Fitting a nanobody to an acidic helical surface

The problem at this site is that acidic side chains sit among small alanines and larger hydrophobic residues on a mostly helical surface. A binder has to cover the nonpolar parts while giving the carboxylates polar partners to replace the water they lose. The target is a eukaryotic stress-response A/B barrel domain-containing protein, and the binder is a 118-residue nanobody.

Target sequence: MGVLTRGVEFHHVAREVRCKWSMDDDKASLQAAQQLLAEHLAELKGVDGVVSVQRVVCGGCRDFKIITKVNADKFGAFEADGFAGEAAFLDKLGAVSGLSHVETQTYTLEDM

Starting nanobody: QVQLVESGGGLVQAGGSLRLSCAASGSIDSIYVMGWYRQAPGKERELVAAIIMVDDRTYYADSVKGRFTISRDNAKNTVYLQMNSLKPEDTAVYYCAAYDERSLRRYWGQGTQVTVSS

Here is the predicted structure of the unmutated complex.
Amino acid sequence: MGVLTRGVEFHHVAREVRCKWSMDDDKASLQAAQQLLAEHLAELKGVDGVVSVQRVVCGGCRDFKIITKVNADKFGAFEADGFAGEAAFLDKLGAVSGLSHVETQTYTLEDM
Amino acid sequence: QVQLVESGGGLVQAGGSLRLSCAASGSIDSIYVMGWYRQAPGKERELVAAIIMVDDRTYYADSVKGRFTISRDNAKNTVYLQMNSLKPEDTAVYYCAAYDERSLRRYWGQGTQVTVSS
Repeated sequence: MGVLTRGVEFHHVAREVRCKWSMDDDKASLQAAQQLLAEHLAELKGVDGVVSVQRVVCGGCRDFKIITKVNADKFGAFEADGFAGEAAFLDKLGAVSGLSHVETQTYTLEDM
Repeated sequence: QVQLVESGGGLVQAGGSLRLSCAASGSIDSIYVMGWYRQAPGKERELVAAIIMVDDRTYYADSVKGRFTISRDNAKNTVYLQMNSLKPEDTAVYYCAAYDERSLRRYWGQGTQVTVSS
């Protein structure tokens, strides 16, 4: 359990990978992003302390996001190891025509 | 682009100490984490120790806690691994690694051999 301030505790930290996809070519870039996730998924799920790996797709805003939720006491190891091959995954995303704005973010994430 | 150069490996008797150095050069201002991995023959490469560059938070594998200490210099471009109470099972090639948050790339050094004799 961690504490950001009085009354704001957390048990989980999440690492998000995100990008924008394109409507071009019958949404081919979205399909490619989903396939790359499928190939990376076992690596993410193998992380000690992982609670869930969630995929977000926004049709209107064109977001594609992967949220890896990890127990707070295990997040340090995940972070120190470079997020389970994240660099290679990001390189693959960046090579897909129609994907853009490849970004990452870390935040606490709690079910309320 | 980031270049990493390890030094300090060698042969040492069990119970002895070594200090590894990793000098980083190039576009290093956005390196998020630096650390040490090791790979013994026939085994997978494993994370040994890491330091988060913004706040010096450290991580250690259970097998080295209390024996190894990761640190960095005041210029923050060289990372050290102080290895004390060395055991034969610590024998491996030790690799420095860095993850750069701006380029989203991981960089590796060429490795330095550490051999611990019984």

All structures and outcomes here come from computed predictions, not from binding measurements. Numbering runs sequentially along each chain and follows no antibody scheme.

In the starting model, binder Tyr32, Ile52 and Arg57 surround target Glu79, while binder Leu47, Ala50 and Tyr59 cover target Ala80. Binder Tyr37 and Arg106 hydrogen-bond to target Asp81, and Tyr99 and Leu104 in CDR3 reach toward the next target helix. Each candidate is made from, and compared with, the best design so far, which I call the reference.

The first candidate combines Y32I and Y59T. Binding-wise, it is predicted to be severely impaired. In the reference, Tyr32 in CDR1 hydrogen-bonds to target Glu79 and lies against Glu79 and Phe83, while Tyr59 in CDR2 covers target Ala77 and Ala80. The candidate has no reliable placement. The smaller side chains probably cannot replace the rings, though either mutation could be responsible.

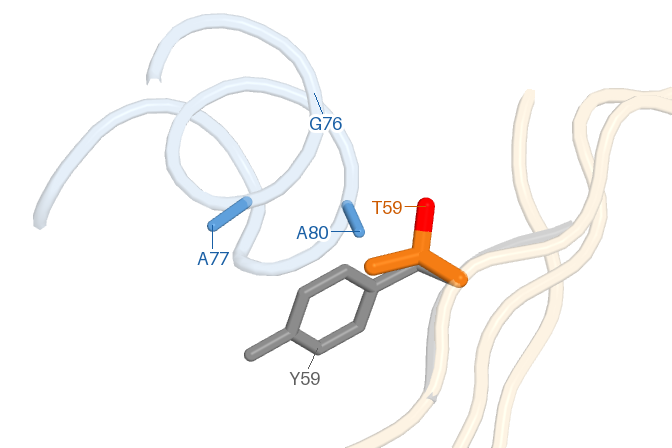
Y59T laid onto the reference pose near target Gly76, Ala77 and Ala80, with the old side chain gray, the new one orange and target residues blue. Throughout, dashed lines are the polar contacts of just the one model drawn; a bond that most other predictions lack is treated as absent in the text.

In terms of binding the target, R105K is predicted to make the binder far superior to the reference. Arg105 in CDR3 only grazes target Ala87 and Asp91, whereas Lys105 forms a salt bridge with Asp91. Both are positive, so the gain likely comes from geometry, with the shorter lysine placing its charge better. R105K is carried forward.

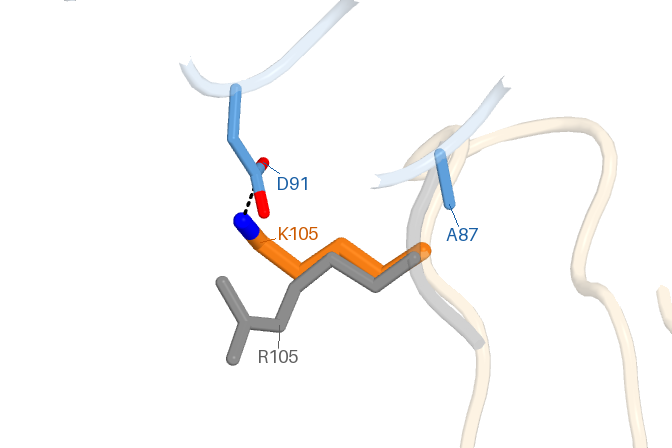
R105K beside target Ala87 and Asp91.

Consider Y99L with R106H. Relative to the reference, predicted affinity is sharply lowered. Binder Tyr99 rests against target Phe83, Glu86 and Ala87 and hydrogen-bonds to Glu86, and binder Arg106 bonds to the backbone of target Asp81. With both CDR3 residues replaced, the binding mode becomes uncertain. Leucine has no hydroxyl and histidine has less reach, so both bonds may be lost.

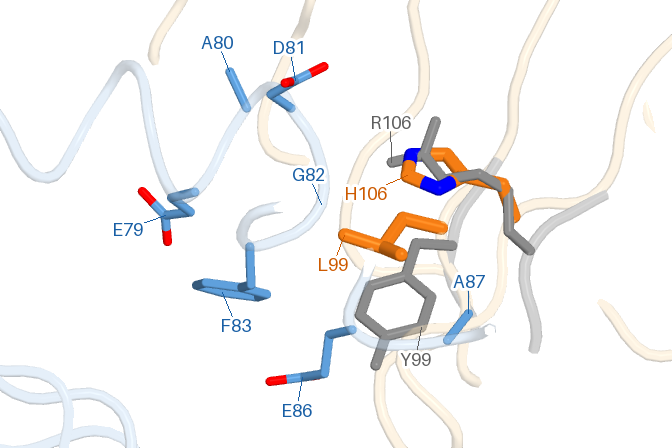
Y99L and R106H laid onto the reference pose near target Asp81, Phe83, Glu86 and Ala87.

The next candidate carries Y32R and K105R; its computed affinity is greatly decreased, and no dependable complex emerges. It gives up the binder's Tyr32 ring against target Glu79 and Phe83, along with the lysine that bridges to target Asp91. Undoing R105K could explain much of the drop, so the cost of Arg32 itself is unknown.

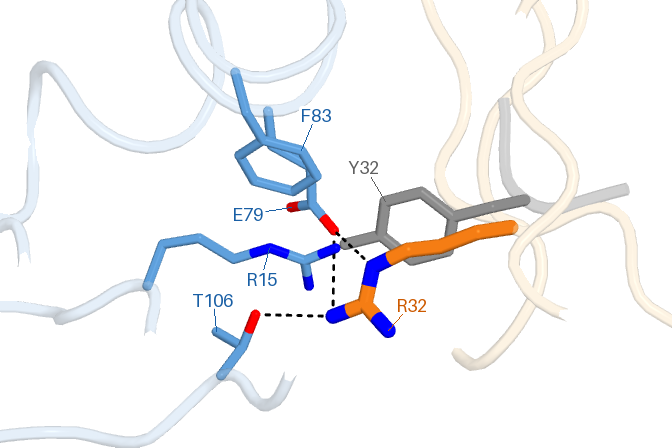
Y32R with target Arg15, Glu79 and Phe83.

Binding-wise, the V33P and R106L candidate is modelled as badly impaired. Val33 in CDR1 only brushes target Glu79 and Ala80, but proline restricts the backbone and might distort the loop beside Tyr32. A leucine side chain at binder position 106 cannot hydrogen-bond to the backbone of target Asp81. The model cannot place this candidate confidently, and both explanations remain open.

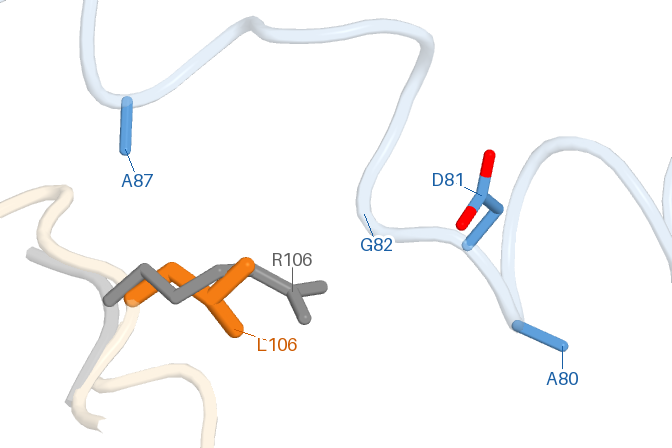
R106L laid onto the reference pose near target Asp81 and Gly82.

In terms of predicted binding, Y32F with Y99T makes the binder far inferior to the reference, without a trustworthy docking. Binder Phe32 keeps the ring but lacks the hydroxyl that bonds to target Glu79. Binder Thr99 has a hydroxyl, but is probably too short to reach target Glu86 or cover Phe83. The two effects cannot be separated here.

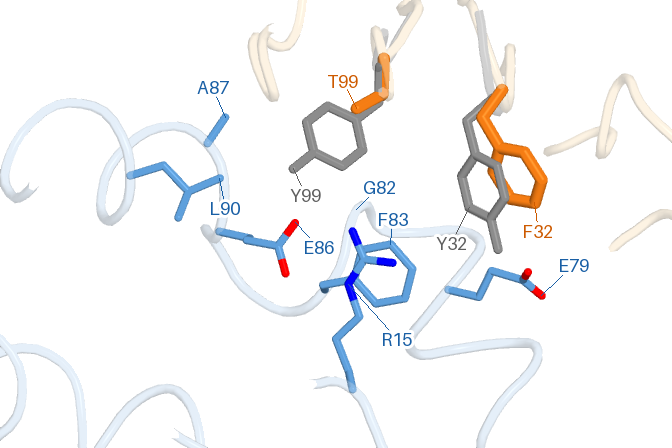
Y32F and Y99T laid onto the reference pose near target Glu79, Phe83 and Glu86.

Consider I52H. Expected affinity is lowered by a wide margin. Ile52 in CDR2 sits against target Glu79, and this one mutation is enough to leave the pose unresolved. Histidine might seem a good neighbor for glutamate, but the position apparently calls for branched aliphatic packing that a flat, polar ring does not supply.

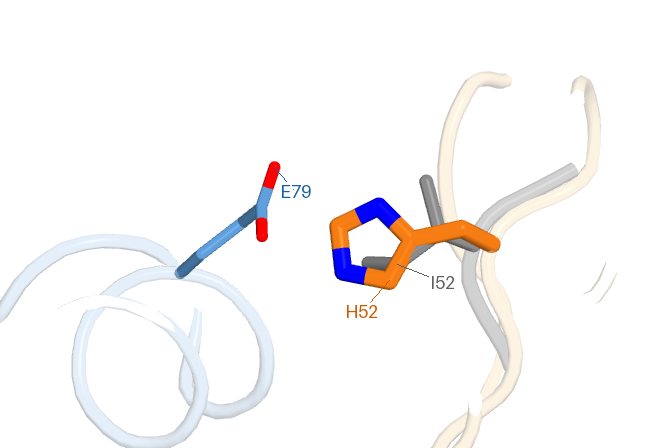
I52H laid onto the reference pose beside target Glu79.

With L104F and R106K on the binder, predicted affinity is increased. Binder Leu104 touches target Leu90, and Phe104 keeps that contact while extending to target Val102 and Thr104. Binder Lys106 retains the hydrogen bond to the backbone of target Asp81. Broader coverage by the ring is the likeliest explanation, although neither mutation is tested alone. Both enter the reference.

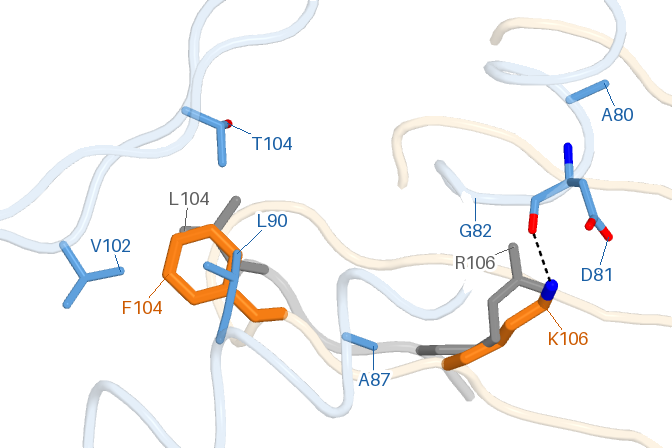
L104F and R106K with target Asp81, Leu90, Val102 and Thr104.

Binding-wise, the V33P and K106R candidate is predicted to be heavily impaired. In the reference, binder Val33 now rests on target Ala80 and binder Lys106 bonds to the target's Asp81 backbone. The candidate finds no convincing position. Arginine makes that same bond in earlier references, so suspicion falls on the proline, which appears in two poor candidates.

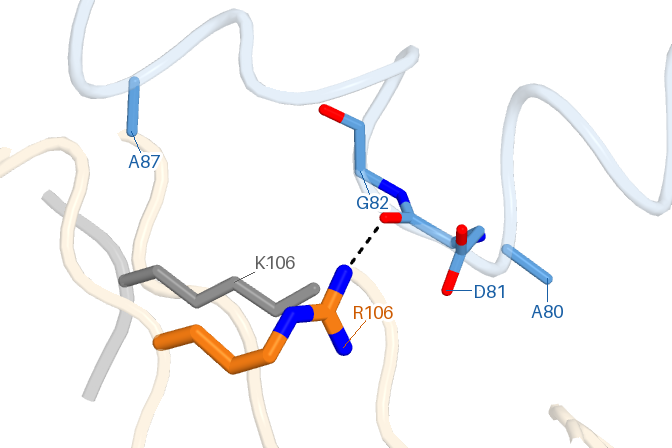
K106R with target Ala80, Asp81 and Gly82.

For binding the target, Y99G is expected to leave the binder far inferior to the reference. Glycine removes both the ring lying on target Phe83 and Ala87 and the hydroxyl bonded to Glu86, and it may also loosen CDR3. The complex is no longer modelled with confidence. As a single mutation, this directly supports the importance of Tyr99.

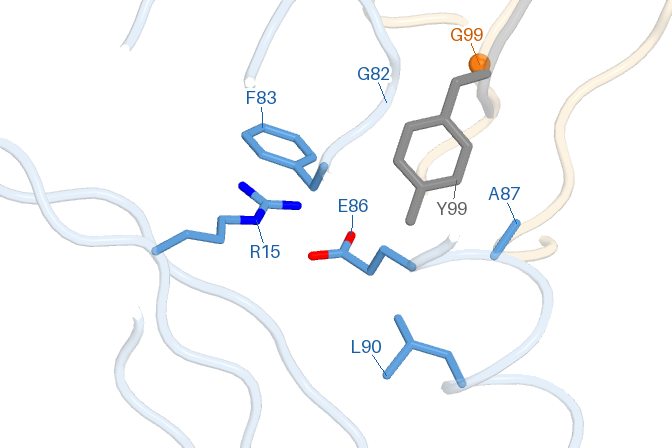
Y99G laid onto the reference pose near target Phe83, Glu86 and Ala87.

Consider D29S with S103T. Computed affinity is neither appreciably raised nor lowered. Position 29 in CDR1 and position 103 in CDR3 make no lasting contact with the target before or after mutation, which probably explains the indifference. The reference stays.

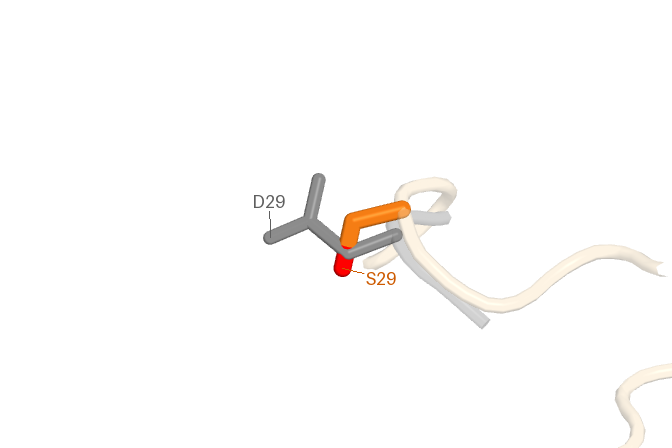
D29S, with no target residue near enough to draw.

Another candidate carries A50L and Y59M in CDR2; modelled affinity is strongly decreased, and its placement is unreliable. Binder Ala50 meets target Ala80, while binder Tyr59 spans target Ala77 and Ala80. Leucine may crowd the close alanine pairing, and flexible methionine may cover this surface less well than a ring does.

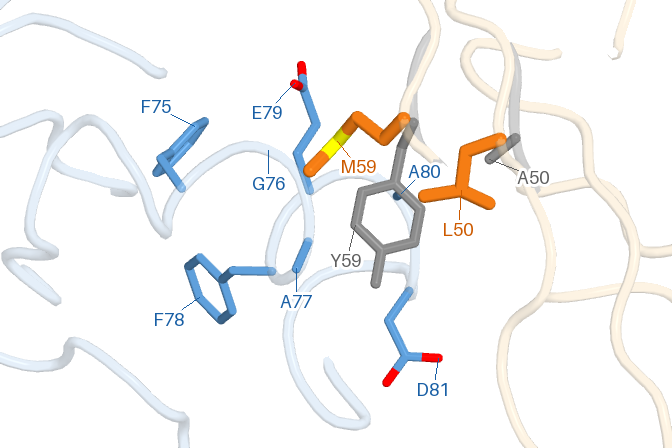
A50L and Y59M laid onto the reference pose near target Ala77, Glu79 and Ala80.

In terms of predicted binding, S103T alone leaves the binder roughly on par with the reference. Neither serine nor threonine steadily engages the target from this CDR3 position, so the extra methyl seems to have nothing to act on. It is not retained.

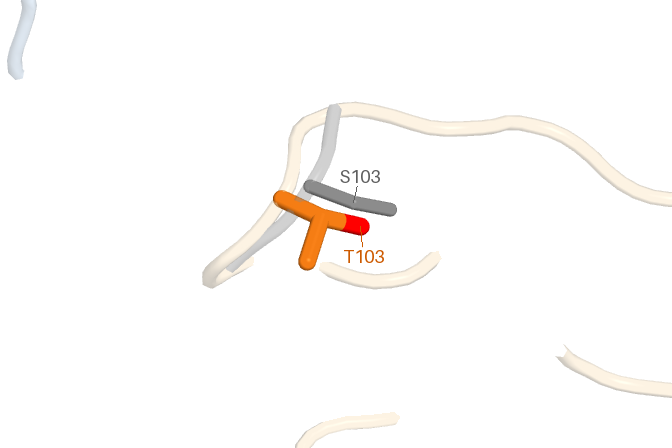
S103T, with no target residue within drawing distance.

Consider Y99F with F104R. Predicted affinity is steeply lowered, and no clear binding mode remains. Binder Phe99 cannot hydrogen-bond to target Glu86 as tyrosine does, and binder Arg104 puts a charge where phenylalanine covers target Leu90, Val102 and Thr104. Either could be costly, so this does not show that the Tyr99 hydroxyl is essential.

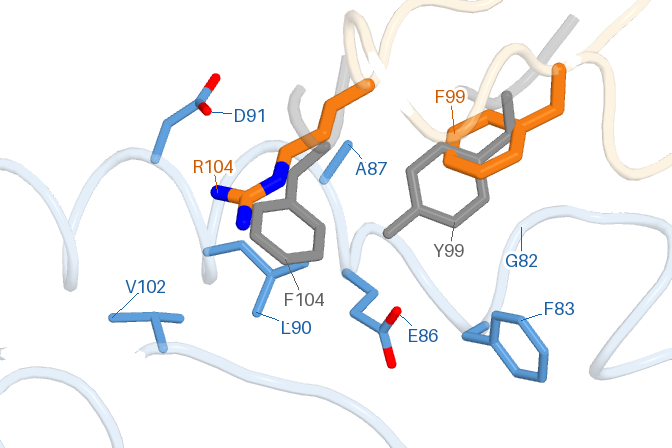
Y99F and F104R with target Phe83, Glu86, Leu90 and Val102.

With only D29S on the binder, computed affinity approximately matches the reference. Neither residue holds a target contact, and removing a negative charge this far from the acidic site appears to offer little. The mutation is left out.

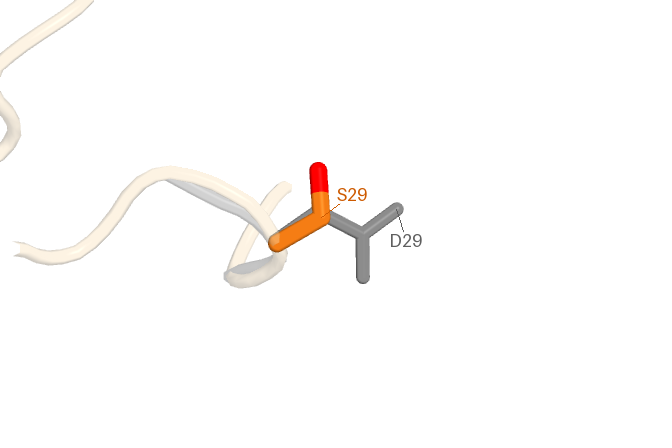
D29S in CDR1, with no target residue close enough to show.

Binding-wise, the Y32H and Y99R candidate is predicted to be greatly impaired, with its position on the target in doubt. It replaces both binder tyrosines that touch target Phe83 and bond to Glu79 and Glu86. Histidine and arginine can also donate hydrogen bonds, which suggests that shape and packing matter at one or both positions.

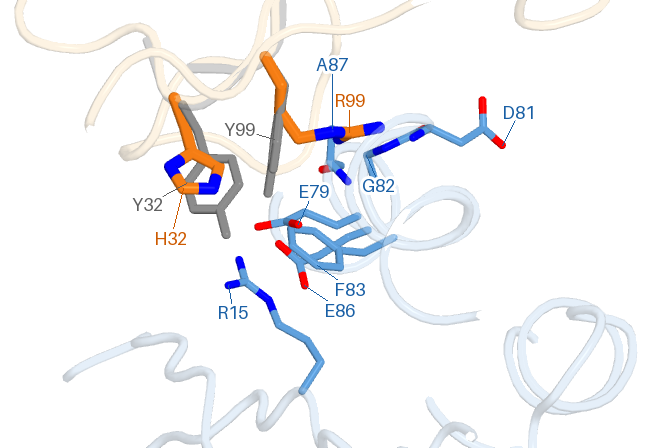
Y32H and Y99R laid onto the reference pose near target Glu79, Phe83 and Glu86.

The best design overall carries L104F, R105K and R106K. It is predicted to bind far better than the starting nanobody, with moderate confidence in the modelled interface.

Final nanobody: QVQLVESGGGLVQAGGSLRLSCAASGSIDSIYVMGWYRQAPGKERELVAAIIMVDDRTYYADSVKGRFTISRDNAKNTVYLQMNSLKPEDTAVYYCAAYDERSFKKYWGQGTQVTVSS

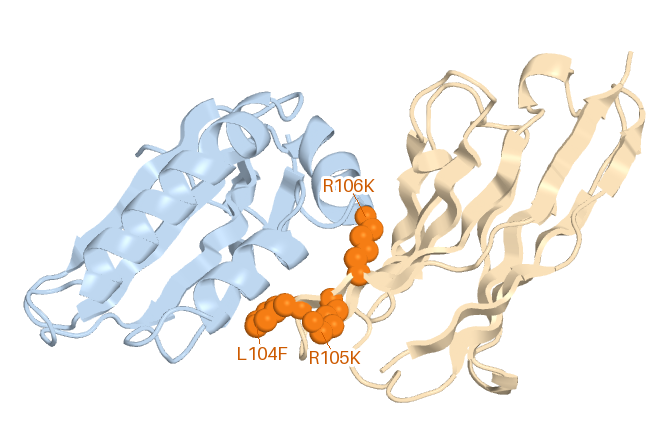
The final complex, with the target pale blue, the binder pale orange and the side chains from L104F, R105K and R106K as orange spheres.

For this target, the predictions favor binder tyrosines at 32 and 99, each pairing ring contact on target Phe83 with a hydrogen bond to a glutamate, though only position 99 is tested alone. They favor aliphatic Ile52 against target Glu79 and lysine over arginine at 105, opposite target Asp91. As a pair, they also favor an aromatic at 104 over the target's Leu90 patch and lysine at 106 donating to its Asp81 backbone.

Around target Ala80, the preferred binder keeps Val33, a small Ala50 and a broad Tyr59. Binder Tyr37 and Leu47 also contact target Asp81, and binder Arg57 forms a salt bridge with target Glu79, but these three are never varied. The predictions argue against glycine at 99 and histidine at 52 and, less directly, against proline at 33, bulk at 50, charge at 104 and replacing the other tested tyrosines. Positive charge appears to help where it meets a specific partner without displacing nonpolar packing.